Lecture notes: substitutions in a nanobody against an L7Ae-like domain protein

The target is a ribosomal protein eL8/eL30/eS12/Gadd45 domain-containing protein from Eubacteriales, and the sequence shown may be only one domain of it.

Target sequence: MGTPDRTLGALGLCAKARALVCGTPMICEALAGRRKPRLTVLAADNSAATDKRLEDKCRYYGVPTVRIAQDGEALARAVGKSGRLAAVAVTDENLCRLVRSTLDTRNENHNT

Starting binder, a nanobody, with each chain numbered sequentially from its first residue: EVQLVESGGGLVQAGGSLRLSCVASGITIGIISMAWYRQPPGNERDWVATIGLAKTYYADSVKGRFTVSRDNAKNTLYLQMNSLEPEDTATYYCWDEFNSIWGQGTLVTVSS

The structures and the changes in binding described here are all outputs of computational models; none was measured in an experiment.

Trial 1 tested serine in place of Gly26, in the binder's CDR1. Predicted binding was essentially unchanged, so the starting design remained the running best. Gly26 had made only slight contact with the target's Asp104 and Thr105, while Ser26 rested against the target's Arg106. A small side chain at the edge of the interface probably had little to add.

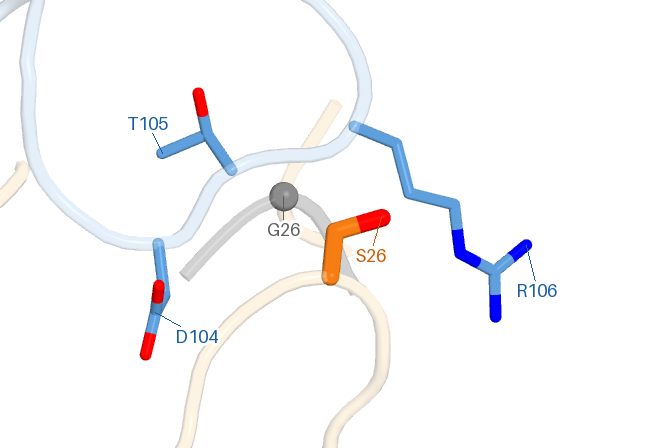
Binder residue 26 with glycine replaced by serine (old side chain gray, new one orange), near Asp104, Thr105 and Arg106 of the target (blue). Here and below, any dashes link polar atoms that lie close in one sampled model; the text follows the consensus of the predictions, so the two can differ.

Trial 2 combined three substitutions: valine in place of Ile32 (CDR1), proline in place of Tyr57 (CDR2) and leucine in place of Phe98 (CDR3). Predicted binding was greatly reduced, and the running best stayed as it was. Ile32 had touched the target only lightly. Tyr57 had hydrogen-bonded to the target's Asp56, and Phe98 had sat against Leu39, Pro64, Val66, Arg100 and Leu103, with its backbone hydrogen-bonded to Arg100. The model could not place the variant reliably, so its new contacts are unknown. Proline cannot replace tyrosine's hydrogen bond and leucine has no aromatic ring, but the trial does not show which change mattered.

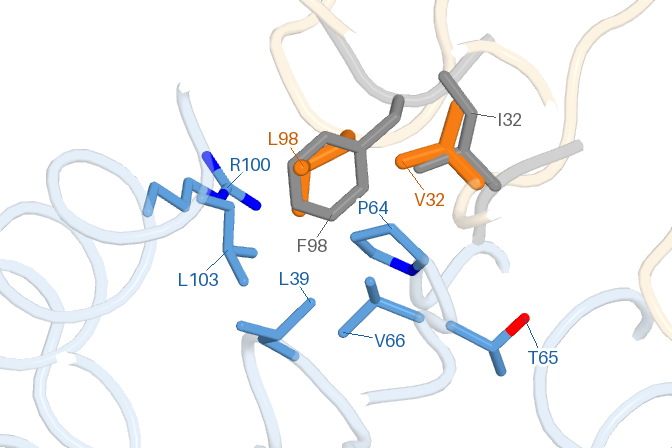
Leucine in place of Phe98 and valine in place of Ile32, with target residues Leu39, Pro64, Thr65, Val66, Arg100 and Leu103.

Trial 3 put serine in place of Gly26 again, together with serine in place of Gly52 and tyrosine in place of Ala54, both in CDR2. This was a better predicted binder, and all three substitutions were carried forward. Ser26 now paired backbone to backbone with the target's Thr105, and Ser52 hydrogen-bonded to Glu55. Ala54 had lain against Asp51 and Lys52; Tyr54 covered those two as well as Glu55 and Asp56, and hydrogen-bonded to Asp56. The larger, partly polar tyrosine plausibly helped, though its effect was not separated from that of Ser52.

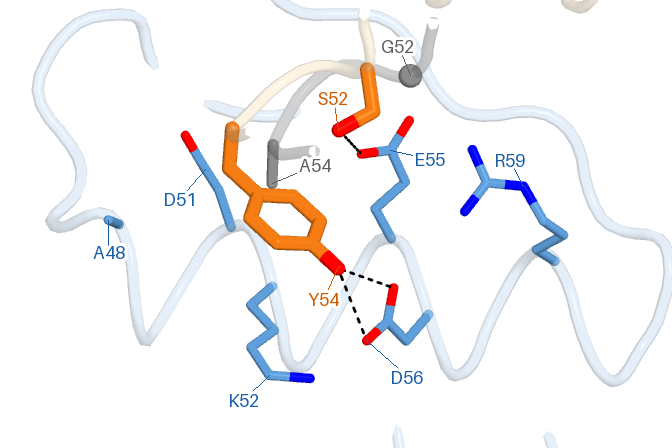
Tyrosine in place of Ala54 and serine in place of Gly52, with target residues Ala48, Asp51, Lys52, Glu55, Asp56 and Arg59.

Trial 4 paired isoleucine in place of Leu53 (CDR2) with methionine in place of Phe98. The pair was computed to be strongly unfavorable, and the running best was kept. Leu53 had been in contact with the target's Glu55, Thr65 and Arg67, and its backbone had hydrogen-bonded to Glu55 and Arg67. Phe98 had filled the nonpolar patch described earlier. No dependable placement was found for the variant. Loss of the aromatic ring is one possible cause, but the two changes cannot be told apart.

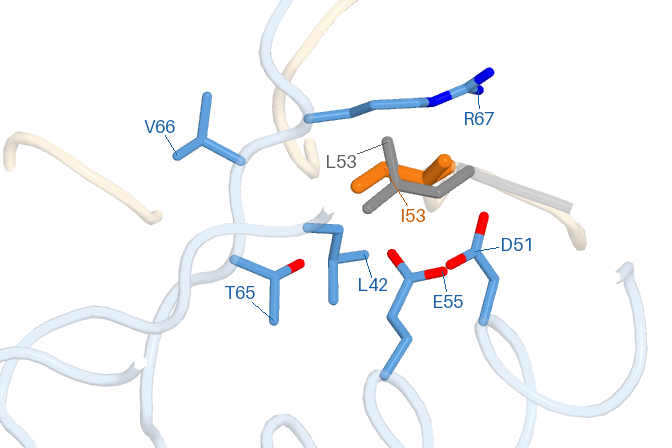
Isoleucine in place of Leu53, with target residues Leu42, Asp51, Glu55, Thr65, Val66 and Arg67.

Trial 5 made one substitution, methionine in place of Ile31 in CDR1. Predicted binding was improved, and Met31 joined the running best. Ile31 had rested on the target's Val66 and Arg67 and paired with Arg67 through the backbone. Met31 kept all of this and also reached Ile68. The longer nonpolar side chain probably gained from that extra contact.

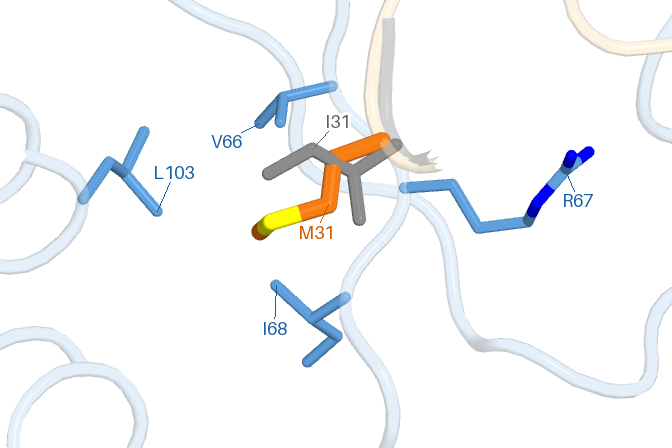
Methionine in place of Ile31, with target residues Val66, Arg67, Ile68 and Leu103.

Trial 6 brought together glycine in place of Ser26, phenylalanine in place of Tyr54 and aspartate in place of Glu97 (CDR3). It was a far poorer predicted binder, and nothing was carried forward. Before the change, Tyr54 had hydrogen-bonded to the target's Asp56 and Glu97 had formed a salt bridge with Arg59. The variant's pose was too uncertain to read. Phenylalanine lacks the hydroxyl group needed for tyrosine's hydrogen bond, which may have contributed, but blame cannot be divided among the three.

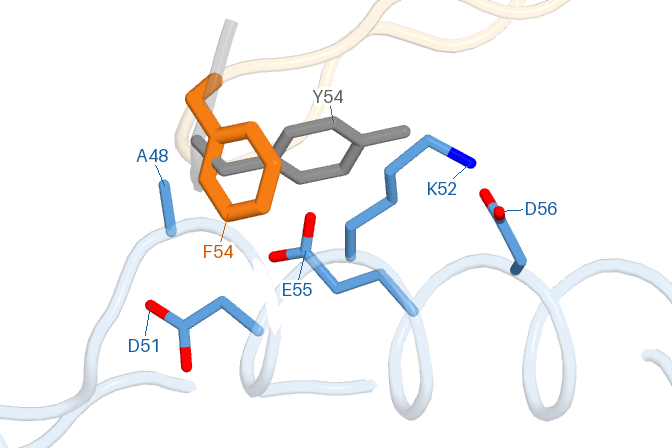
Phenylalanine in place of Tyr54, with target residues Ala48, Asp51, Lys52, Glu55 and Asp56.

Trial 7 joined alanine in place of Gly30 and leucine in place of Ser33, both in CDR1, with tyrosine in place of Phe98. Predicted binding fell sharply, and the running best was unchanged. Gly30 had only grazed the target's Arg67, Ser33 had hydrogen-bonded to Arg59, and Phe98 had occupied its nonpolar patch. The model gave no trustworthy arrangement for the new side chains. Leucine cannot form serine's side-chain hydrogen bond, which is one likely cost among several.

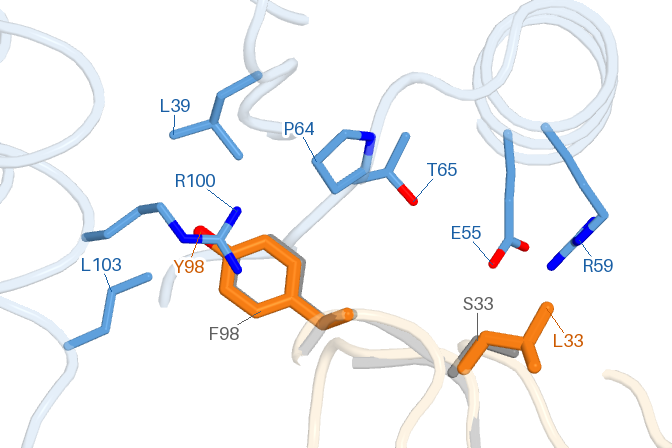
Tyrosine in place of Phe98 and leucine in place of Ser33, laid onto the earlier design's pose, with target residues Leu39, Glu55, Arg59, Pro64, Thr65, Arg100 and Leu103.

Trial 8 set leucine in place of Ser26 alongside tryptophan in place of Glu97. The combination was computed to be highly unfavorable, and the running best held. Leu26 kept the contacts of Ser26: the backbone pairing with the target's Thr105 and the contact with Arg106. Trp97 lay against Arg59 but could not keep glutamate's salt bridge with it. Losing that charge pair is a reasonable explanation, though two residues had changed.

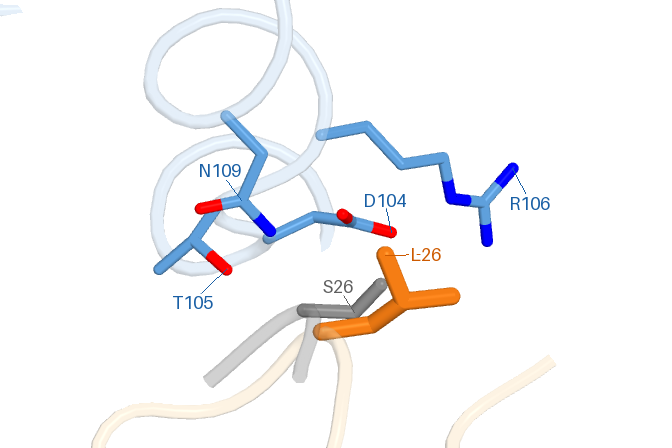
Leucine in place of Ser26, with target residues Asp104, Thr105, Arg106 and Asn109.

Trial 9 combined isoleucine in place of Met31, aspartate in place of Glu97 and leucine in place of Phe98. It was a much poorer predicted binder, so the running best stood. Met31 had touched the target's Val66, Arg67 and Ile68, Glu97 had been paired with Arg59, and Phe98 had covered the nonpolar patch. Again the variant had no reliable pose. Aspartate keeps the negative charge but is shorter, and leucine is nonpolar but not aromatic; either could have cost something, and the trial does not say which did.

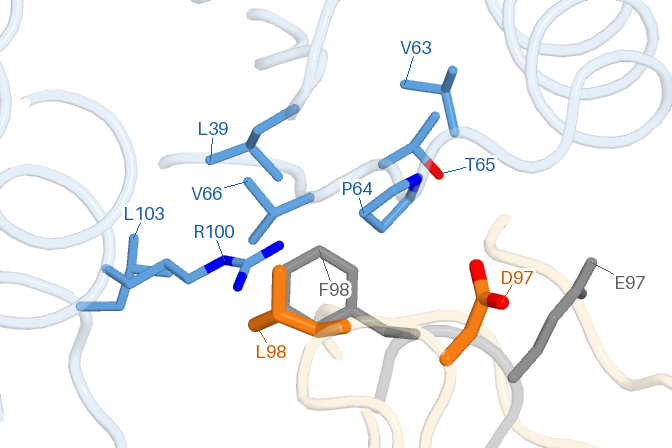
Leucine in place of Phe98 and aspartate in place of Glu97, with target residues Leu39, Val63, Pro64, Thr65, Val66, Arg100 and Leu103.

Trial 10 placed arginine in place of Ser26 and serine in place of Thr28, both in CDR1. Predicted binding was improved, and both substitutions entered the running best. Arg26 retained the backbone pairing with the target's Thr105 and formed a salt bridge with Asp104, although it also came near the like-charged Arg106. Residue 28 made only faint contact with Thr105 before and after. The attraction between Arg26 and Asp104 is the likelier source of the gain, but the two changes were not tested apart.

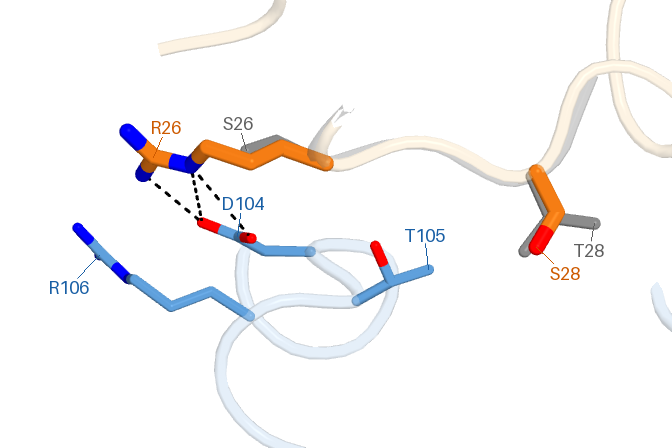
Arginine in place of Ser26 and serine in place of Thr28, with target residues Asp104, Thr105 and Arg106.

Trial 11 tried isoleucine in place of Gly30 with phenylalanine in place of Tyr54. Predicted binding was greatly reduced, and neither was kept. The backbone of Gly30 had hydrogen-bonded to the target's Arg67, and Tyr54 had hydrogen-bonded to Asp56. No clear pose emerged for the variant. Isoleucine is much bulkier than glycine and phenylalanine lacks the hydroxyl group, so either could be responsible.

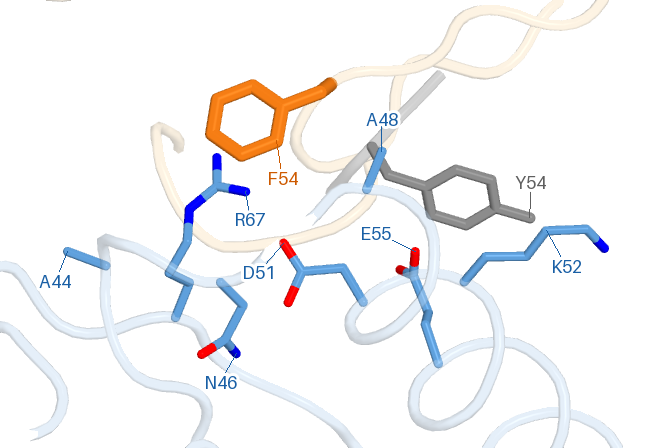
Phenylalanine in place of Tyr54, laid onto the earlier design's pose, with target residues Ala44, Asn46, Ala48, Asp51, Lys52, Glu55 and Arg67.

Trial 12 introduced threonine in place of Lys55 (CDR2) and lysine in place of Ser100 (CDR3). This was a better predicted binder, and both changes were carried forward. Neither position had a lasting contact with the target before or after. The one listed difference was that the binder's Glu97 no longer sat close to the like-charged Glu55 of the target. The contacts therefore do not really explain the gain.

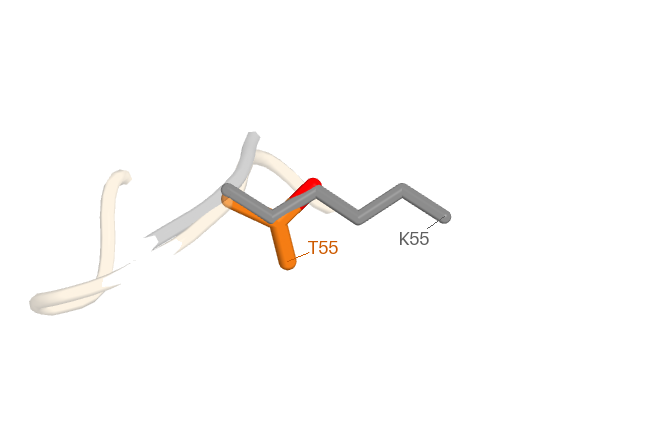
Threonine in place of Lys55, with no target residue close enough to be drawn.

Trial 13 tested tryptophan in place of Glu97 by itself. Predicted binding was reduced, and Glu97 was retained. Glu97 had held a salt bridge with the target's Arg59, whereas Trp97 had no lasting contact at all. With nothing else altered, the loss can be assigned to this position, probably because a neutral side chain cannot pair with arginine's charge.

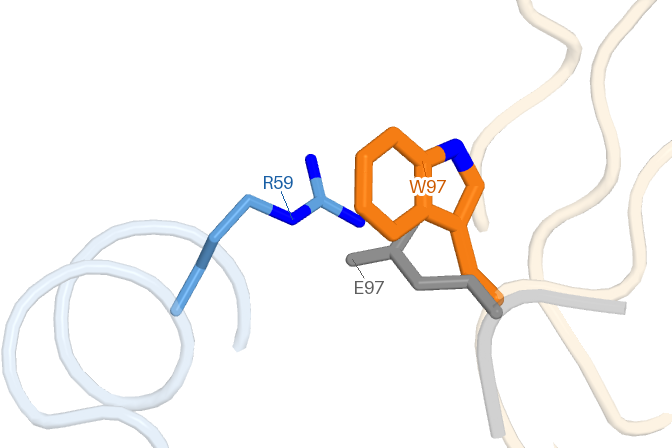
Tryptophan in place of Glu97, with target residue Arg59.

Trial 14 tested serine in place of Leu53. It was a poorer predicted binder, and the running best was kept. Ser53 preserved the backbone hydrogen bonds to the target's Glu55 and Arg67 and added side-chain hydrogen bonds to Asp51 and Glu55. It gave up leucine's contact with Glu55, Thr65 and Arg67. The new polar contacts apparently did not repay the lost nonpolar bulk.

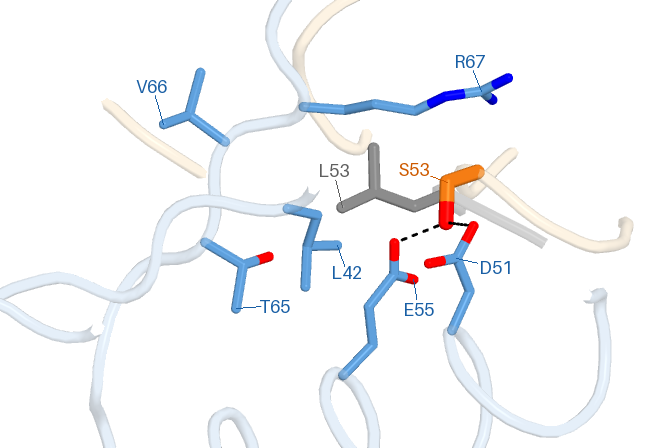
Serine in place of Leu53, with target residues Leu42, Asp51, Glu55, Thr65, Val66 and Arg67.

Trial 15 tested aspartate in place of Leu53. The substitution was computed to be very unfavorable, and Leu53 stayed. No dependable pose was available for comparison. Aspartate is smaller than leucine and also brings a negative charge to a spot beside the target's Glu55, where repulsion would be expected.

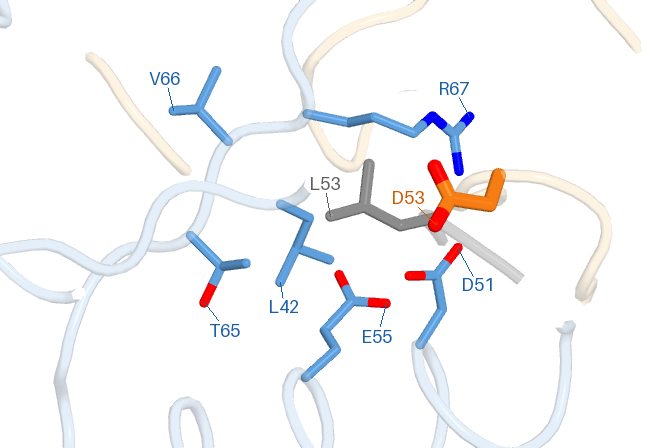
Aspartate in place of Leu53, laid onto the earlier design's pose, with target residues Leu42, Asp51, Glu55, Thr65, Val66 and Arg67.

Trial 16 paired tryptophan in place of Ser52 with phenylalanine in place of Leu53. Predicted binding dropped heavily, and the running best was unchanged. Ser52 had made slight contact with the target's Glu55 and Arg59, next to the well-buttressed Leu53. The variant's arrangement was unresolved. Both new side chains are larger, so crowding is possible, but their effects were not separated.

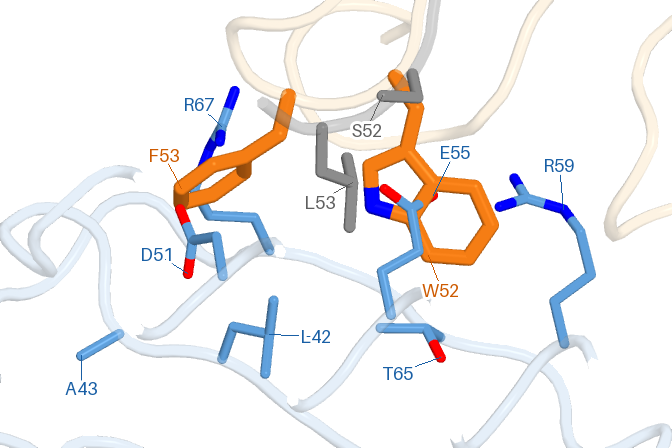
Phenylalanine in place of Leu53 and tryptophan in place of Ser52, laid onto the earlier design's pose, with target residues Leu42, Ala43, Asp51, Glu55, Arg59, Thr65 and Arg67.

Trial 17 combined arginine in place of Met31 with serine in place of Tyr54. It was a poorer predicted binder, and neither was adopted. Arg31 formed a salt bridge with the target's Glu108 but lost contact with Val66 and Ile68. Ser54 hydrogen-bonded to Glu55 but lost tyrosine's hydrogen bond to Asp56. The new polar contacts seemingly did not offset the lost ones, though the share of each substitution is unknown.

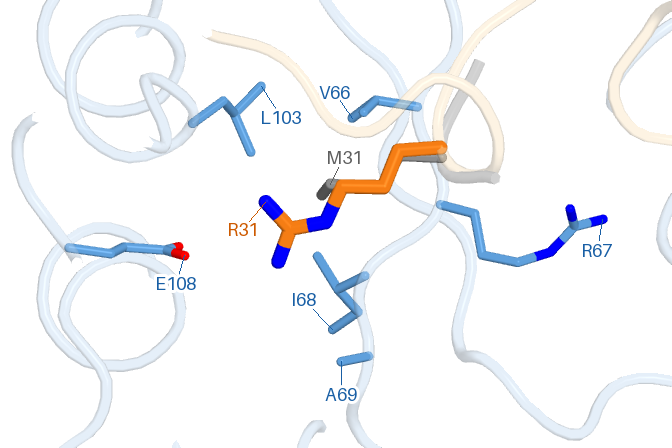
Arginine in place of Met31, with target residues Val66, Arg67, Ile68, Ala69, Leu103 and Glu108.

The overall best was the design from trial 12, predicted to bind far better than the starting design. It carries Arg26, Ser28, Met31, Ser52, Tyr54, Thr55 and Lys100.

Final binder sequence: EVQLVESGGGLVQAGGSLRLSCVASRISIGMISMAWYRQPPGNERDWVATISLYTTYYADSVKGRFTVSRDNAKNTLYLQMNSLEPEDTATYYCWDEFNKIWGQGTLVTVSS

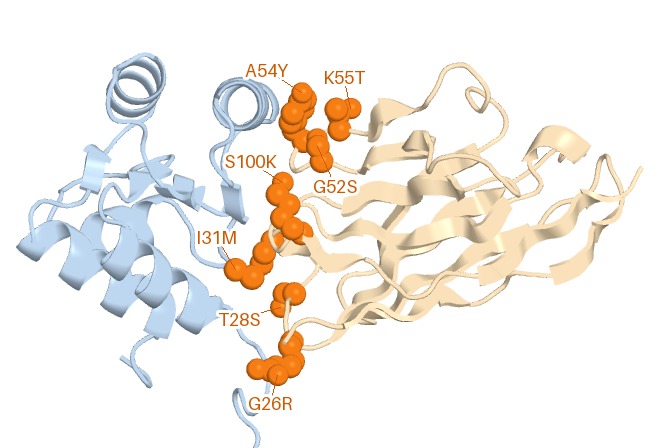
The whole final complex, with the target pale blue, the binder pale orange, and the side chains that differ from the start shown as orange spheres.

What this target wants from a binder, as far as the predictions go, is nonpolar side chains at a few central positions with matched charges around them. The clearest evidence comes from substitutions made alone. At position 53 the predictions favor leucine: serine was worse and aspartate much worse, even though serine gained hydrogen bonds. At position 97 they favor glutamate, facing the target's Arg59, over tryptophan. At position 31 they favor methionine over isoleucine, beside Val66, Arg67 and Ile68.

Other lessons are less certain because the changes came in company. Phenylalanine at position 98 looks important against Leu39, Pro64, Val66 and Leu103, since every trial that replaced it, with leucine, methionine or tyrosine, did far worse. Tyrosine at position 54 is favored for its reach across Asp51, Lys52, Glu55 and Asp56; phenylalanine and serine both appeared only in losing combinations. Arginine at position 26 suits the nearby Asp104, while glycine and serine there were about equal at the start. Gly30 and Ser33 are best left alone until tested singly. Threonine at 55 and lysine at 100 are favored as a pair, for reasons the contacts do not show.

The predictions advise against negative charge at position 53, near Glu55, and against giving up the charge pair with Arg59. They also caution that a new hydrogen bond or salt bridge may not make up for lost nonpolar contact.